Q: What is the target?

A: It is uL23, a protein of the large ribosomal subunit, from Bacteroidota.

Q: Here are the starting sequences.

Target: MKPILIKPLFTEKAIALSQKKNKQVGYTYVFKVHREATKPEIRKAVEEQYGVQVAEVRTALLPAKIRHRYTRKGIQESRLPSYKKAYVRLVPGQQLNLYENL

Binder: SAEIMEAYDEYFEGLLMALQAEARRVVEEYEQQGGSEDEAVRRLQAIQDRMFAVIEREERVMAELNRLFQ

This is the structural model for those sequences.
């Protein structure tokens, strides 16, 4: 399972600058994961993908929603499927290396 | 209800998008005008702190809503 980081987001240059002066605190990141993903699966996936230690995982199931898109054929509606947000708190002193996911 | 969950989700996304725009502006000003790298870093770190605070607030609100609407 590959979690998709959705919050917080920076430009590549903002990430580089902010990481130079990082504080050593436990940060919480938000990921989009499959609605059926379990907390142990999320922990393992984040730790493997980013090389960090996870202190805690919390989740919230988000309902499906309808999206309007403007295309050459006019306005189209699509249903975005339900998904799970994972709030992943890292062990203090760790931060995601966001360059590895670009 | 799903409508309330979506409203809060959009609210928190809006807060983070505004902070992201502020961070982009800090980087653009630094790259275009030069100036102190230490000042740009300080401003970005302050914005980052605010983003994480918003995320922690979102976590609490969304967990409560999820429990209420289960």
């Amino acid at each position: 399972m590959k979690p998709i980081l959705i919050k917080p987001l920076f430009t590549e240059k903002a990430i580089a600058l902010s990481q130079k002066k990082n504080k050593q605190v436990g940060y919480t990141y938000v990921f989009k994961v499959h609605r059926e993903a379990t907390k142990p699966e999320i922990r393992k996936a984040v730790e493997e993908q980013y090389g960090v230690q996870v202190a805690e995982v919390r989740t919230a199931l988000l309902p499906a929603k309808i999206r309007h898109r403007y295309t050459r054929k006019g306005i189209q509606e699509s249903r975005l499927p339900s998904y799970k947000k994972a709030y992943v708190r890292l062990v203090p002193g760790q931060q995601l290396n966001l360059y590895e996911n670009l | 209800s799903a409508e309330i969950m979506e409203a809060y989700d959009e609210y928190f996304e809006g807060l983070l998008m505004a902070l992201q725009a502020e961070a982009r502006r800090v980087v653009e000003e630094y790259e275009q005008q030069g100036g102190s790298e230490d000042e740009a870093v300080r401003r970005l770190q302050a914005i980052q702190d605010r983003m994480f605070a918003v995320i922690e607030r979102e976590e609490r609100v969304m967990a409560e809503l999820n429990r209420l609407f289960q």

Where do they meet?

A: The binder's two helices lie across target strands, loops and a short helix. The site mixes nonpolar side chains, including L9, F10, L17 and Y87, with basic ones, including K7, K20, K21, R58 and K85. All structures and binding effects here are computed, not measured. Each trial is compared with the reference, the best design so far.

Q: The first replacement is Q20W. In the binder's first helix, Q20 lies against target L9 and hydrogen-bonds to its backbone. Would the variant bind more weakly or more strongly?

A: More strongly, the predictions say, so it becomes the reference. W20 rests on target T11, and the pose shifts, bringing binder L16 onto target Y87 and binder I47 onto target F10. A larger, less polar side chain and the new fit probably outweigh the lost hydrogen bond.

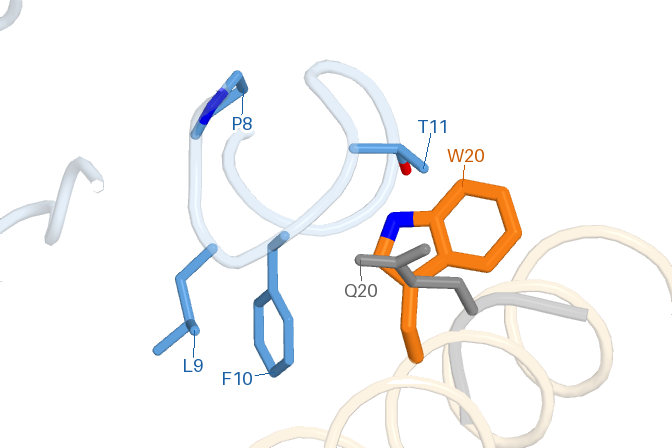
Q20W beside target L9, F10 and T11, with the old side chain gray, the new one orange and target residues blue. The close-ups each come from a single predicted structure, whose polar contacts are dashed; only those that persist from model to model count as bonds in the text.

Q: Next come V41W and F52I, in the second helix. V41 touches target L17 and K21, while F52 touches target L9, V25 and R89. What would you expect?

A: Expect much weaker binding, with no reliable pose predicted. Tryptophan may crowd a small space, or isoleucine may fail to replace the aromatic ring.

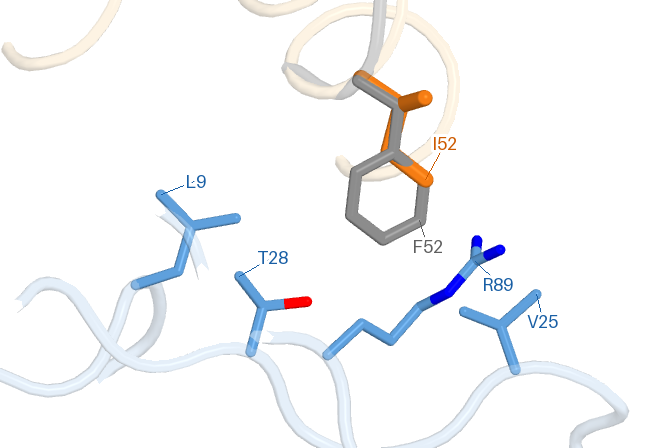
F52I laid onto the earlier pose, near target L9, V25, T28 and R89.

Q: Now F52A removes that ring, together with E59S. E59 forms salt bridges with target K39 and R58 and a hydrogen bond to the backbone of T59. Is binding better or worse?

A: Far worse, by prediction. A52 touches only target Y27. S59 hydrogen-bonds to target R58 and touches Y87, but cannot form salt bridges. Lost bulk and lost charge could both contribute.

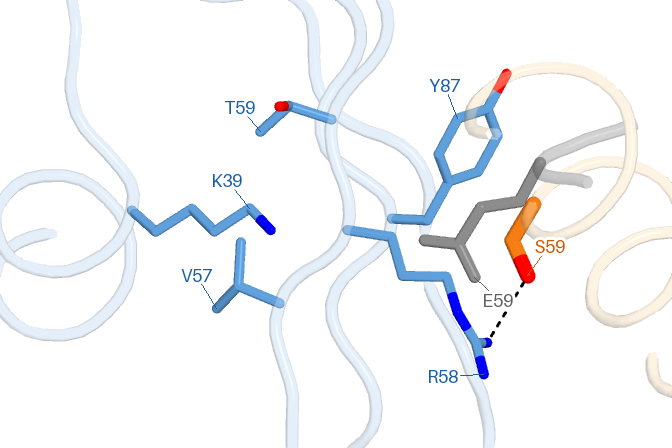
E59S near target K39, R58, T59 and Y87.

Q: Take L16V with E58D. L16 leans on target Y87. E58 touches target A60, hydrogen-bonds to Y87 and pairs with K85. How does this stack up against the reference?

A: Far behind in predicted binding, and without a dependable pose. Both side chains get shorter, so either may fall short of its partners, even though aspartate keeps the charge.

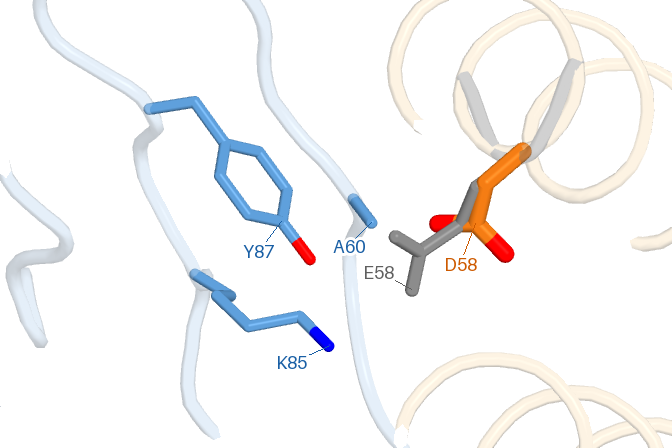
E58D laid onto the earlier pose, near target A60, K85 and Y87.

Q: E59F alone swaps the acid bridging target K39 and R58 for a ring. Weaker or stronger?

A: Much weaker, most likely. F59 rests on target T59, the salt bridges and backbone hydrogen bond vanish, and binder E58 stops packing against target Y87. This basic patch appears to need a negative charge more than extra nonpolar surface.

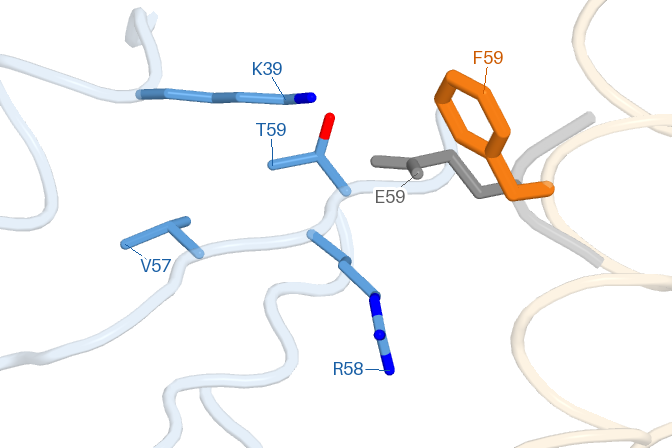
E59F near target K39, R58 and T59.

Q: What would you expect from D9P with L44Y? D9 touches target L62 and pairs with K85, and L44 sits against target A14, L17 and S18.

A: Expect far weaker binding, as the model finds no convincing pose. Proline removes a charge and tends to break helices, while tyrosine may be too large against the target's helix. Either could be responsible.

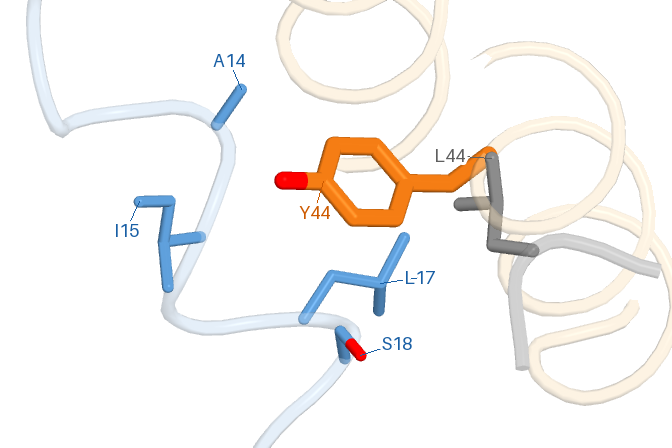
L44Y near target A14, L17 and S18.

Q: Consider M5E and W20Y. M5 touches target P63, and W20 touches target T11. Better or worse?

A: Neither; predicted binding is similar, so the reference stays. E5 still touches target P63, and Y20 spreads over target L9, F10 and T11, while binder A2 and E6 lose their contacts. Both positions seem tolerant, although a gain could be masking a loss.

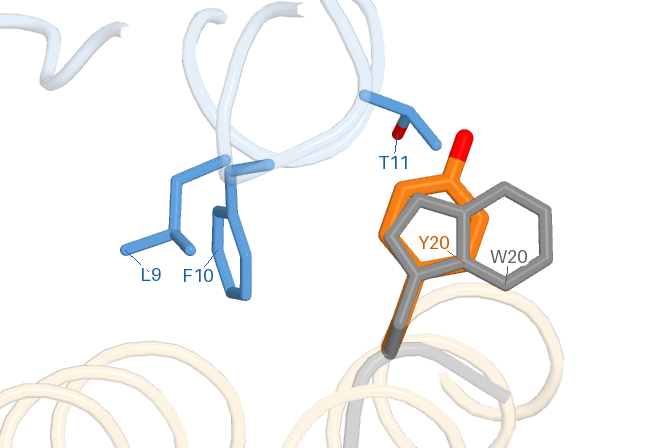
W20Y beside target L9, F10 and T11.

Q: F52S alone puts a small polar group where the ring meets target L9, V25 and R89. How does it compare?

A: It is predicted to fall far behind. Like alanine earlier, serine touches only target Y27. With no accompanying replacement, this points to a need for a large side chain at position 52.

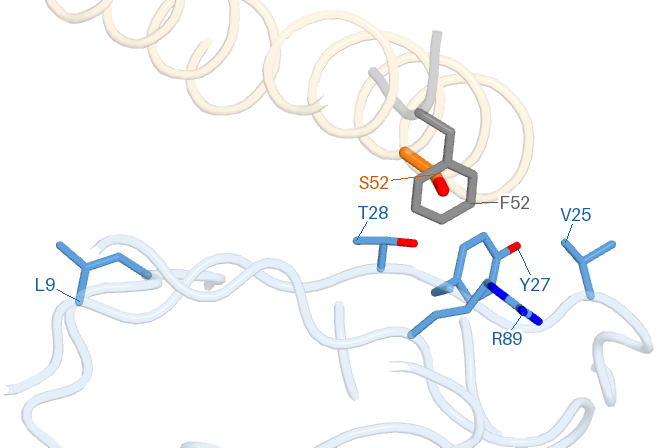
F52S near target L9, V25, Y27 and R89.

Q: The next trial combines A23I, V41I and M51Y. A23 touches target F10, V41 touches target L17 and K21, and M51 touches target L9 and F10. Weaker or stronger?

A: Much weaker, by prediction, with no trustworthy pose. Each replacement adds bulk, so overcrowding is plausible, especially around target F10, but none can be singled out.

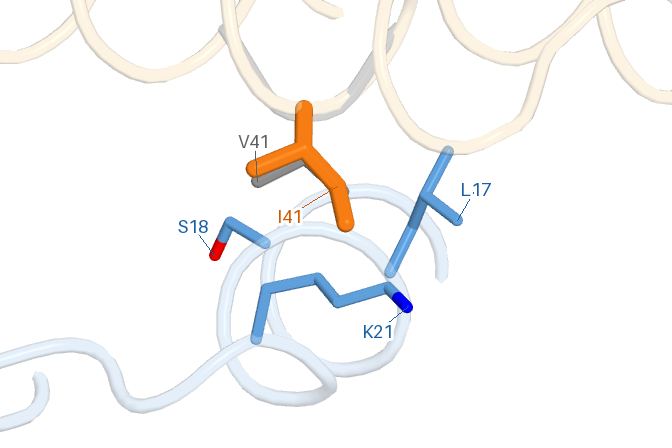
V41I laid onto the earlier pose, near target L17, S18 and K21.

Q: E37 forms salt bridges with target K20 and K21. What would you expect from E37K?

A: Expect much weaker binding; the calculation gives no reliable placement. A lysine facing those lysines would turn attraction into repulsion, which is the likely cause.

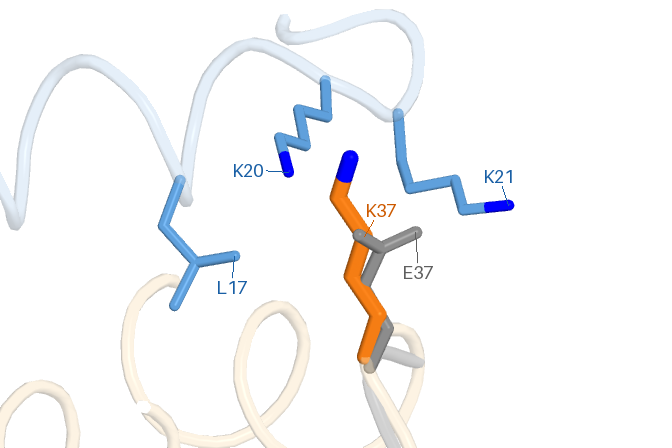
E37K laid onto the earlier pose, near target L17, K20 and K21.

Q: In the first helix, E13 pairs with target K7, and E31 with target K13. Is binding better or worse after E13D and E31R?

A: Far worse in the model, which leaves the pose uncertain. Aspartate may not reach target K7, and arginine may repel target K13. Their effects cannot be separated here.

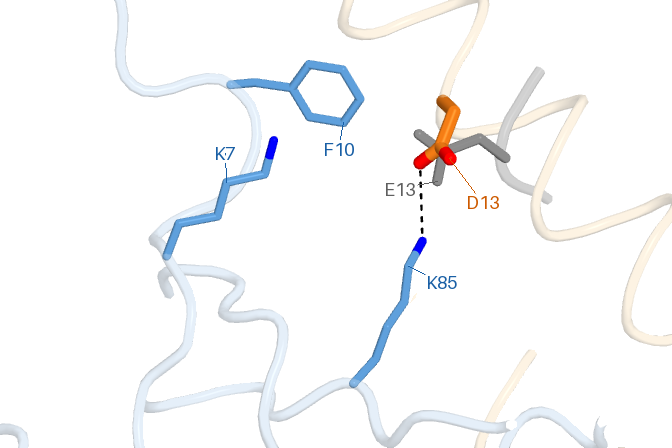
E13D near target K7, F10 and K85.

Q: Now Y30V and F52W. Y30 lies on target L17, and F52 on target L9, V25 and R89. How does the pair stack up?

A: Ahead in predicted binding, and it becomes the reference. V30 has no steady target contact. W52 lies across target T28, E56, R58, Y87 and R89, and hydrogen-bonds to that E56. Tryptophan offers a broad face for the strands and an NH donor that phenylalanine lacks. That plausibly explains the gain, though Y30V may share the credit.

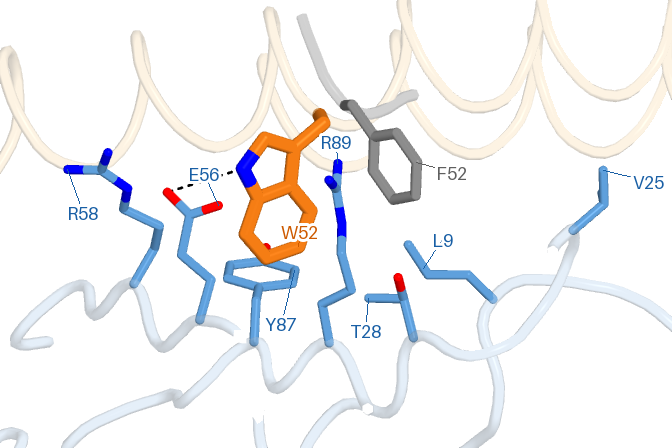
F52W near target T28, E56, R58, Y87 and R89.

Q: Next are E6L, W20M and Q45N. E6 touches target K65, W20 touches target T11, and Q45 touches target V25. Weaker or stronger?

A: Stronger, most likely, and all are carried into the new reference. L6 touches target P63 as well as K65, M20 lies against target K7 and L9, and N45 only grazes target S18 and V25. Binder R24 now meets target T11, and binder L44 regains target L17. Better nonpolar packing may be the reason, but no replacement is isolated.

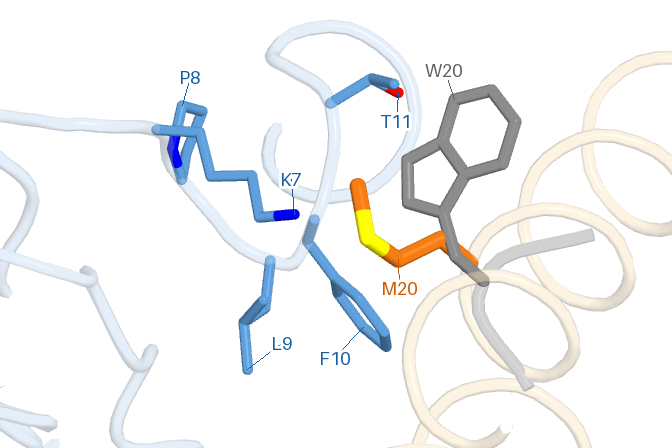
W20M near target K7, L9 and T11.

Q: D38 forms a salt bridge with target K21. What would you expect from D38E?

A: Expect roughly unchanged binding, so the reference stands. E38 holds no lasting target contact, while binder V30 picks up target L17. This salt bridge seems dispensable, at least when the negative charge remains.

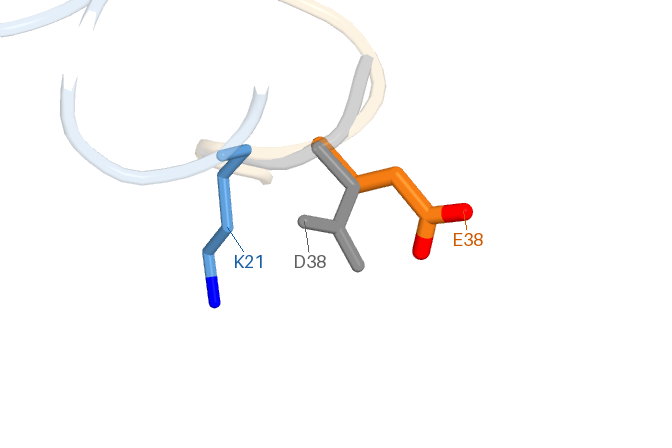
D38E near target K21.

Q: Take Q48N and N66Y. Q48 touches target F10, V25 and Y27 and hydrogen-bonds to the backbone of G26. N66 touches target L61 and hydrogen-bonds to its backbone. Better or worse?

A: Neither; the prediction is similar, and the pair is not kept. N48 retains target F10 and the hydrogen bond but loses V25 and Y27. Y66 touches target L61 without a hydrogen bond. The contacts do not explain why these losses cost so little.

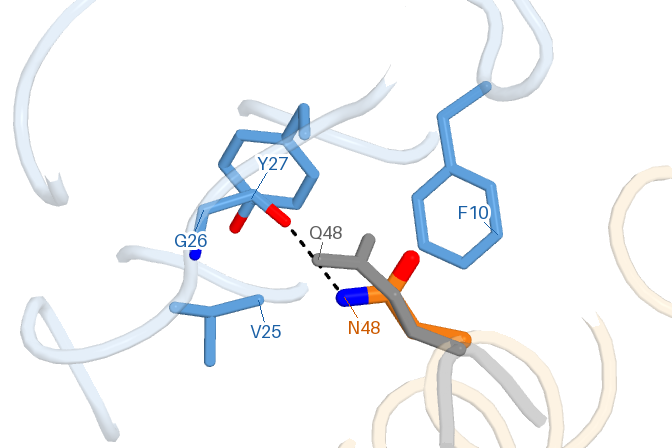
Q48N near target F10, V25, G26 and Y27.

Q: Consider L44I, N45L and W52R. L44 sits on target F10, A14 and L17, N45 grazes target S18 and V25, and W52 spans the strands around target R58, Y87 and R89. How does this compare?

A: Far behind, by prediction, and the pose moves. I44 only brushes target A14 and S18, L45 touches target S18 and N22, and R52 touches just target V25. Binder E13 also loses its salt bridge to target K7. Arginine probably suits this basic surface poorly, though the weakened packing at 44 may matter too.

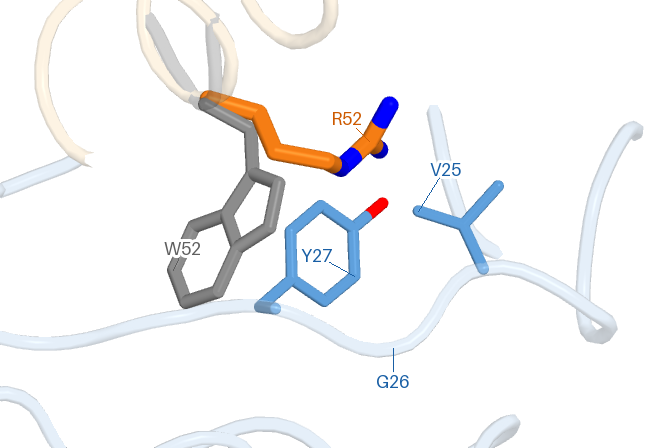
W52R with the old binder laid onto the new pose, near target V25, G26 and Y27.

Q: L16 rests on target Y87, and V41 on target K21. Would L16D with V41I bind more weakly or more strongly?

A: Much more weakly, the model suggests, with no credible pose. Aspartate would put a charge against an aromatic ring, and isoleucine may crowd the target's helix. Every trial changing 16 or 41 fares badly, but neither position is ever changed alone.

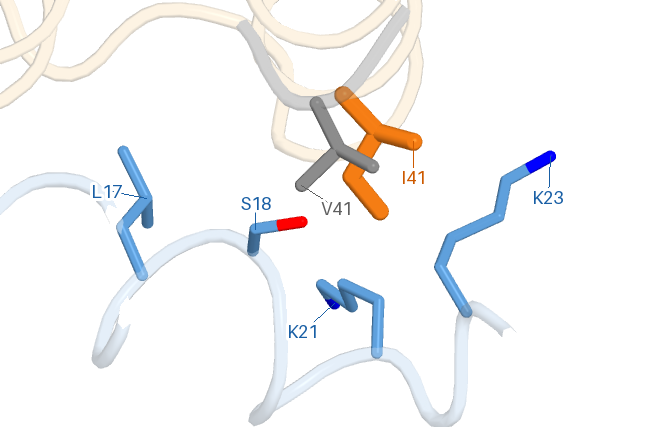
V41I laid onto the earlier pose, near target L17, S18, K21 and K23.

Q: Which design is best overall?

A: The one carrying E6L, Q20M, Y30V, Q45N and F52W. It is predicted to bind far better than the start, with a confidently modelled interface.

Final binder: SAEIMLAYDEYFEGLLMALMAEARRVVEEVEQQGGSEDEAVRRLNAIQDRMWAVIEREERVMAELNRLFQ

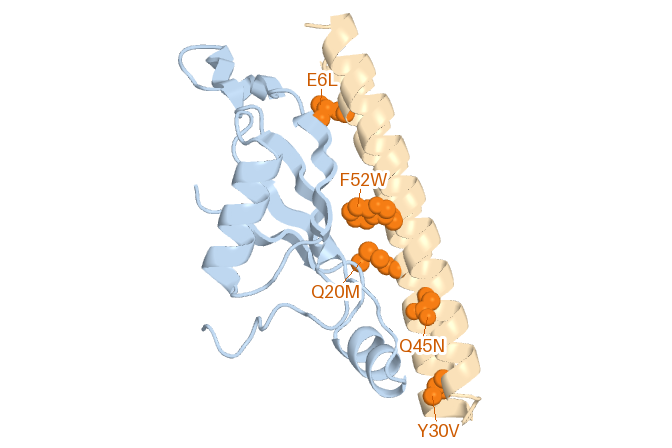
The final complex, with the target pale blue, the binder pale orange and side chains that differ from the start as orange spheres.

Q: What does this target want from a binder?

A: The predictions favor a large aromatic at binder position 52, with tryptophan in the best design, and glutamates at 37 and 59, facing target K20 and the K39 and R58 patch. Single replacements at these positions carry large predicted costs. Position 20 does well with a sizeable, mostly nonpolar side chain, whether tryptophan, tyrosine or methionine.

Less certainly, since the evidence comes from combined replacements, the predictions favor keeping binder L16 against target Y87, binder A23, L44 and M51 around target F10, and a compact valine at 41. The same holds for the binder's acids D9, E13 and E58, which meet target K7 and K85. Positions 5, 38, 48 and 66 appear more forgiving.

The predictions argue against small side chains at 52, removing the acid at 59 and placing positive charges opposite the target's lysines and arginines. They also suggest avoiding proline within a helix and extra bulk where the binder already fits closely.